# Designing a minibinder for erythronolide synthase

The target is erythronolide synthase, modules 5 and 6, from the Mycobacterium ulcerans group.

Target sequence, possibly a single domain: MMGAGLSNIDSGELDERQLADWLIGKVGLYLNMSPGSVDVDLPLPECGIDSAMSLSLCADLQREHGIEADATIVWDYPTIRAMAAHLMSGEF

Starting binder sequence: SLADLNEVQNILKDIIKNDFTLEKLREAFKKLEEKRDRITAGFTPEQKRLVEEKRRRARELASQPDVDPSEFLDGIMKYIRMIKKIERQ

The two are predicted to dock like this:
């Protein structure tokens, strides 16, 4: 891991906290919100995440982390905390 | 019929990233309609009624010439979500 003052997230070793932080960033981007305004315990559909954003999130998970997620994940695990926990459990 | 449903979901993921248009959404919905009987074959009459409610809404949206693509996609995804909810029972 390269530690030159910035966290360099290597896709080869991802933990639940790093995944939650990534999700915070993505949700902030989709909703045009600062990451600090994103509540990890508020249901994403209530935050304004729609079906198109959910599909985009799934595509980004595959592209950036190699994680295959169901297209319905935002409704099945509707908070960032629950989603990160679920996605990390699939490595068994 | 999980494979059938996964195929449609993968088509939808591709549409959102490459060419998010009504024509592509209608093509995806047509594929879901072609697979419908196989997907719901084991459902009880009540489960089929719940699925049919969502299907009917999605079909109505598909028939509107100028429907918002996001609204139509939402109808399709609500239909898929109901199927998955029943499959998990």
């Amino acid at each position: 891991m390269m530690g030159a003052g910035l966290s360099n997230i290597d896709s080869g070793e991802l933990d639940e906290r790093q995944l939650a932080d990534w999700l915070i960033g993505k949700v902030g981007l989709y909703l045009n919100m600062s990451p600090g305004s994103v509540d990890v315990d508020l249901p994403l559909p209530e935050c304004g995440i729609d079906s198109a954003m959910s599909l985009s999130l799934c595509a980004d998970l595959q592209r950036e982390h190699g994680i295959e997620a169901d297209a319905t994940i935002v409704w099945d695990y509707p908070t960032i905390r629950a989603m990160a926990a679920h996605l990390m459990s699939g490595e068994f | 019929s999980l494979a059938d449903l996964n195929e449609v979901q993968n088509i939808l993921k591709d549409i959102i990233k490459n060419d998010f248009t009504l024509e592509k959404l209608r093509e995806a919905f047509k594929k879901l309609e072609e697979k419908r009987d196989r997907i719901t074959a084991g459902f009880t009459p009540e489960q089929k009624r719940l699925v049919e409610e969502k299907r009917r809404r999605a079909r109505e949206l598909a028939s509107q010439p100028d429907v918002d693509p996001s609204e139509f996609l939402d109808g399709i995804m609500k239909y898929i979500r109901m199927i998955k909810k029943i499959e998990r029972q």

Every structure here is predicted, and every binding outcome is inferred from those predictions rather than measured.

## The contact faces of helices 1 and 4

What does K17L+M77T do to the starting design? The binder's Lys17 lies against the target's Ser56 and Ala59 and forms a salt bridge with Asp60, while its Met77 touches the target's Ser51 and Ala71. The variant is far less likely to bind, by the model. No reliable binding pose emerges, and the effects of the two mutations cannot be separated.

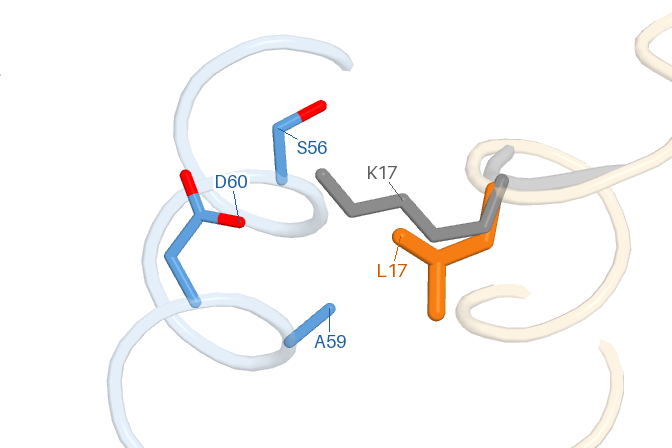
K17L is overlaid on the earlier pose, with the old side chain gray, the new one orange and the target's Ser56, Ala59 and Asp60 blue. In every panel, a dashed line is a polar contact in that particular model; the text goes by what most predictions agree on, which may be fewer bonds.

How does I16F+R81H fare? Ile16 rests on the target's Ala52 and Leu55, and Arg81 on its Thr72 and Trp75. The pair is predicted to be harmless but no improvement, so it is not kept. Phe16 additionally reaches the target's Ser56 and His81 hydrogen-bonds to its Asp76, while the binder's Lys17 loses its salt bridge. Gains and losses may cancel.

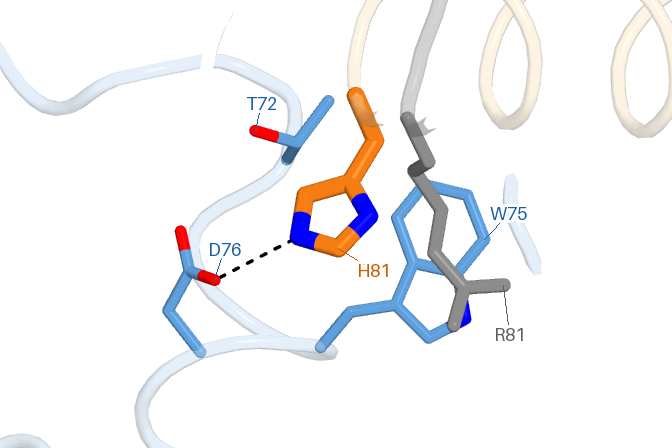
R81H is shown with the target's Thr72, Trp75 and Asp76.

What about R81T, which shortens the side chain lying on the target's Thr72 and Trp75? This is predicted to be harmful. Thr81 still touches Trp75 but no longer Thr72, suggesting that it is too small to cover the patch.

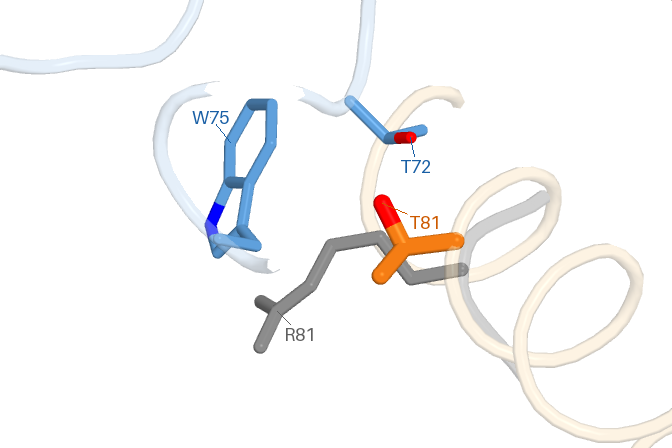
R81T appears beside the target's Thr72 and Trp75.

What happens with M77N, where methionine meets the target's Ser51 and Ala71? The model makes binding far less likely and cannot place the binder with confidence. A short, polar amide is probably a poor substitute for methionine's long nonpolar chain.

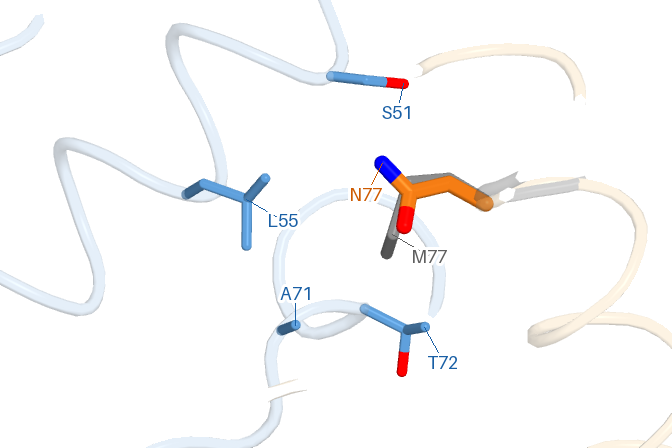
M77N is overlaid on the earlier pose, near the target's Ser51, Leu55, Ala71 and Thr72.

How does R81Y compare with arginine on the target's Thr72 and Trp75? It is predicted to be helpful, and this variant becomes the working design. Tyr81 keeps both contacts and also touches and hydrogen-bonds to the target's Asp76, while the binder's Met77 and Lys78 now meet Trp75. Tyrosine seems to suit this mixed surface by offering a broad ring for packing and a hydroxyl for the carboxylate.

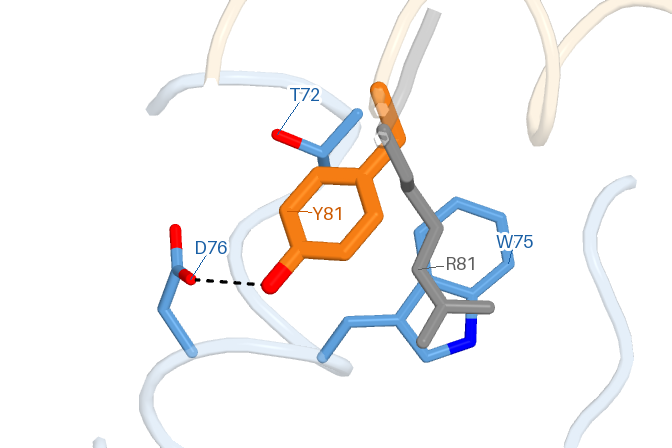
R81Y is drawn with the target's Thr72, Trp75 and Asp76.

## In and around the interface

Does I83S matter, given that the binder's Ile83 has no lasting contact with the target? By the model, the variant is more likely to bind, and the mutation is carried forward. Ser83 makes no lasting contact either, while the binder's Lys13 and Met77 lose touch with the target's Leu55 and Ala71, respectively. The contacts do not explain the gain.

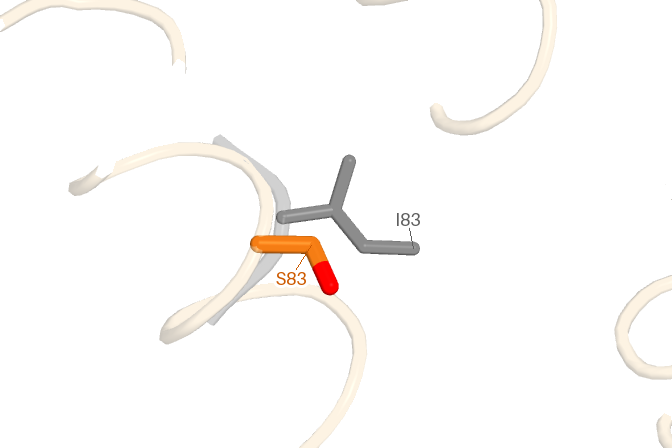
I83S is shown with no target residue near enough to draw.

What comes of N6D+I16V on helix 1? Asn6 only grazes the target's Asp70, and Ile16 at this stage touches just its Ala52. Together they are predicted to be helpful, and both join the working design. Val16 meets Ala52 and Leu55, and the binder's Lys17 gains contact with the target's Ala59, although Asp6 puts a negative charge near Asp70. A better fit around valine may outweigh that repulsion, but neither mutation is tested alone.

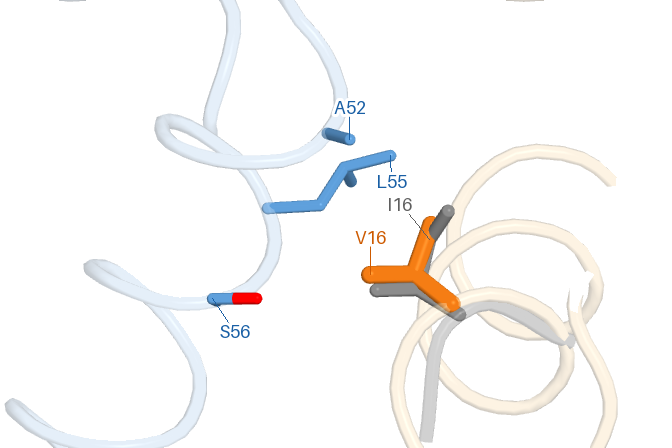
I16V sits beside the target's Ala52, Leu55 and Ser56.

What if M77H replaces the methionine that now lies on the target's Ser51, Leu55 and Trp75? Binding becomes less likely, by the model. His77 hydrogen-bonds to Ser51 and touches Ala71 and Trp75, but leaves Leu55. The new polar bond apparently does not repay the loss of nonpolar packing.

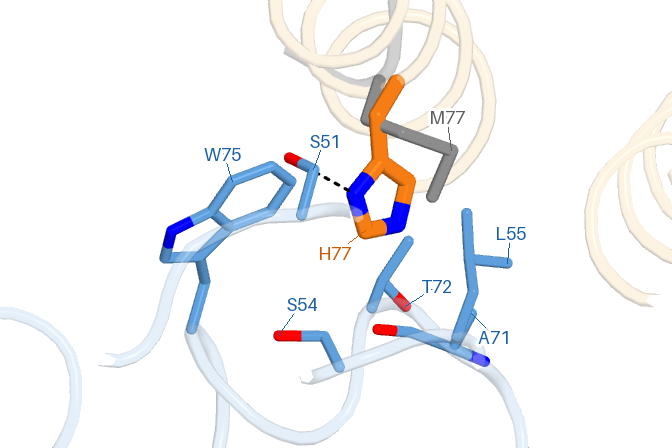
M77H is shown among the target's Ser51, Ser54, Leu55, Ala71, Thr72 and Trp75.

## Polar contacts and the patch around the target's Trp75

What does Q9K do, where the binder's Gln9 hydrogen-bonds to the target's Asp70? It is predicted to be very harmful. The binder shifts: its Lys9 forms a salt bridge with the target's Asp76, its Lys13 pairs with Asp70 and Asp76, and its Val16 comes off the target's Ala52. The added charge may draw helix 1 toward the acidic residues at the expense of its fit elsewhere.

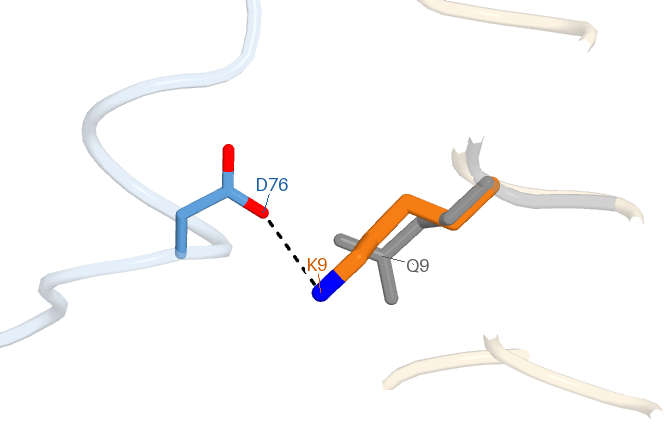
Q9K is shown near the target's Asp76, with the old binder overlaid on the new pose.

How does the design respond to K17G+D74A? Lys17 touches the target's Ser56 and Ala59 and pairs with its Asp60, while Asp74 hydrogen-bonds to the target's Ser51. The model finds this variant far less likely to bind. Gly17 holds no stable contact, and Ala74 only brushes Ser51. Either loss could be responsible, and glycine may also loosen the helix.

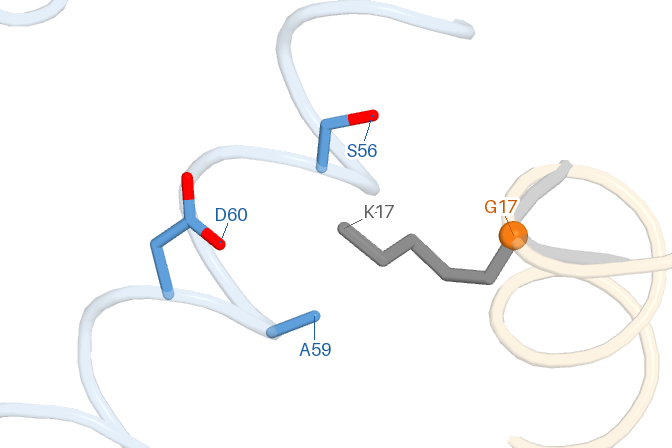
K17G appears with the target's Ser56, Ala59 and Asp60.

What if Y81R restores arginine where tyrosine covers the target's Thr72, Trp75 and Asp76? The reversal is predicted to be harmful. Arg81 keeps Thr72 and Trp75 but lacks the hydrogen bond to Asp76, and the binder's Met77 and Lys78 come away from Trp75. This suggests that tyrosine also helps its neighbours settle against the target.

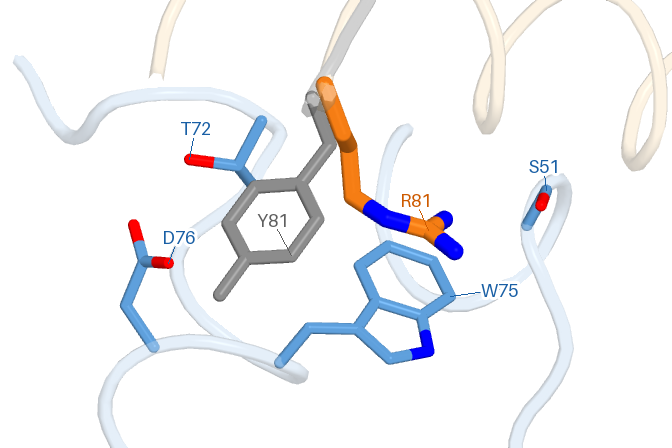
Y81R is drawn beside the target's Ser51, Thr72, Trp75 and Asp76.

And K13W+Y81N? Lys13 leans on the target's Ala59, and Tyr81 spans its Thr72, Trp75 and Asp76. The predicted harm is large, and no dependable pose is found. Losing the tyrosine ring is a plausible cause, but the bulky Trp13 could contribute as well.

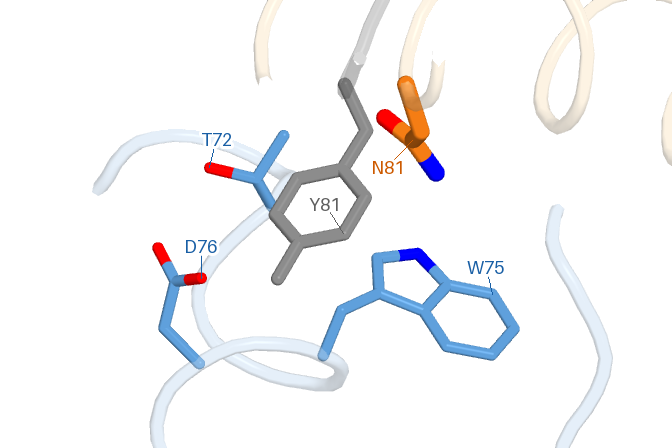
Y81N is shown with the target's Thr72, Trp75 and Asp76.

## Packing around the target's Ala52, Leu55 and Trp75

What follows when V16K puts a charge where valine meets the target's Ala52 and Leu55? The variant is less likely to bind, by the model. Lys16 finds no steady partner, and the neighbouring Lys17 loses the target's Ala59 and Asp60. This nonpolar spot probably offers nothing to compensate a charged group.

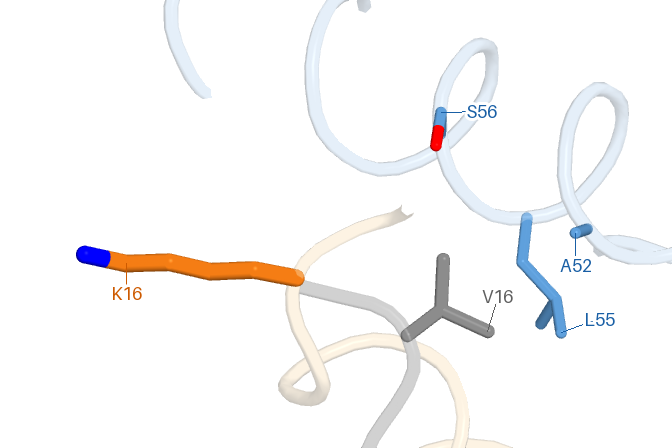
V16K appears near the target's Ala52, Leu55 and Ser56.

How does M77Q, a swap of similar length, do against the target's Ser51, Leu55 and Trp75? It is predicted to be harmful. Gln77 touches the same residues as methionine, although the binder's Gln9 loses its hydrogen bond to the target's Asp70. Reach alone seems insufficient at position 77, where nonpolar character probably matters too.

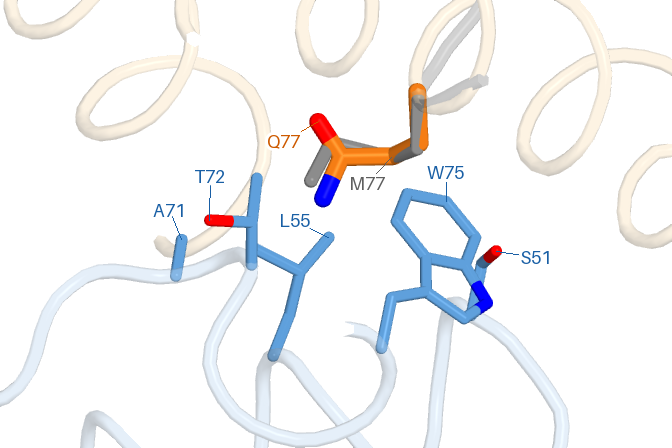
M77Q is drawn among the target's Ser51, Leu55, Ala71, Thr72 and Trp75.

What does V16W do in valine's place on the target's Ala52 and Leu55? By the model, it makes binding less likely. Trp16 keeps both contacts and hydrogen-bonds to the target's Ser56, but the binder's Lys13 and Lys17 leave Ala59, and the salt bridge to Asp60 breaks. Since phenylalanine is tolerated in an earlier pair, tryptophan may exceed the room available.

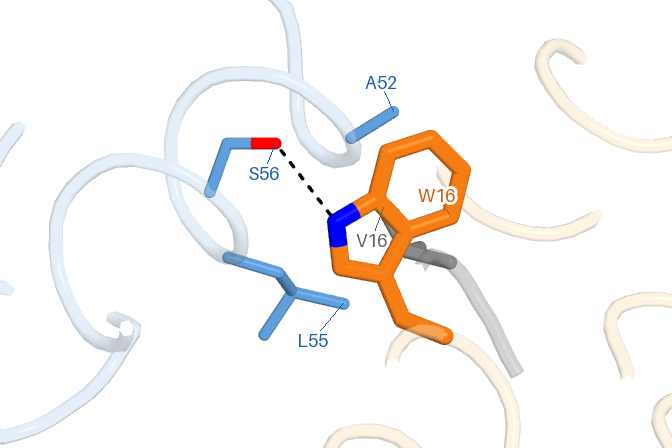
V16W is shown beside the target's Ala52, Leu55 and Ser56.

What about Y81M, replacing the ring that lies on the target's Thr72 and Trp75 and bonds to its Asp76? The model rates it as very harmful. Met81 touches Ala71, Thr72 and Trp75 but not Asp76, and the binder's Met77 and Lys78 lose Trp75. Arginine gives up the same contacts at less cost, perhaps because its charge suits the acidic surroundings.

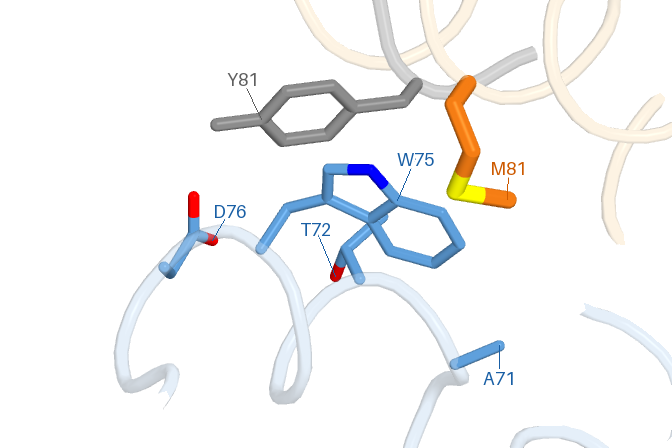
Y81M appears with the target's Ala71, Thr72, Trp75 and Asp76.

What is the effect of S70Y, where the binder's serine just skims the target's Asp50? It is predicted to be harmless, without a clear benefit, and the working design stays as it is. Tyr70 rests on the target's Ala52, while the binder's Lys17 comes near the target's similarly charged Arg63. The added packing may be too peripheral to matter.

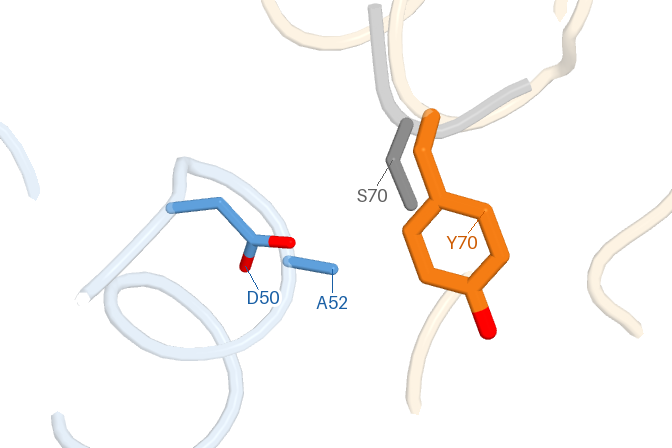
S70Y is drawn with the target's Asp50 and Ala52.

## The interface as a whole

Which design ranks highest? It carries N6D+I16V+R81Y+I83S and is far more likely to bind than the start, by the model.

Its sequence: SLADLDEVQNILKDIVKNDFTLEKLREAFKKLEEKRDRITAGFTPEQKRLVEEKRRRARELASQPDVDPSEFLDGIMKYIYMSKKIERQ

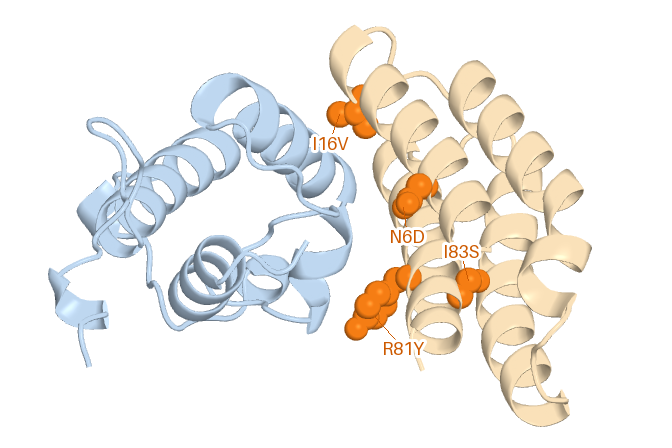
The final complex shows the target in pale blue and the binder in pale orange, with side chains that differ from the start as orange spheres.

What does this target want from a binder? On helix 4, the predictions favor tyrosine at position 81, covering the target's Thr72 and Trp75 and hydrogen-bonding to its Asp76. They also favor methionine at 77, against the target's Ser51, Leu55 and Trp75. On helix 1, they favor a modest nonpolar side chain such as valine at 16, facing the target's Ala52 and Leu55, and glutamine over lysine at 9. Serine is preferred to isoleucine at 83, for reasons the contacts do not reveal.

Polar links surround this core. The binder's Lys17 pairs with the target's Asp60, its Asp74 with Ser51, and its Lys84 and Arg88 with Asp70, though none is tested alone. The predictions argue against polar replacements at 77, lysine or tryptophan at 16, giving up the ring at 81, and stripping the side chains from 17 and 74 together. An extra hydrogen bond or salt bridge is not favored when it comes at the cost of the surrounding packing.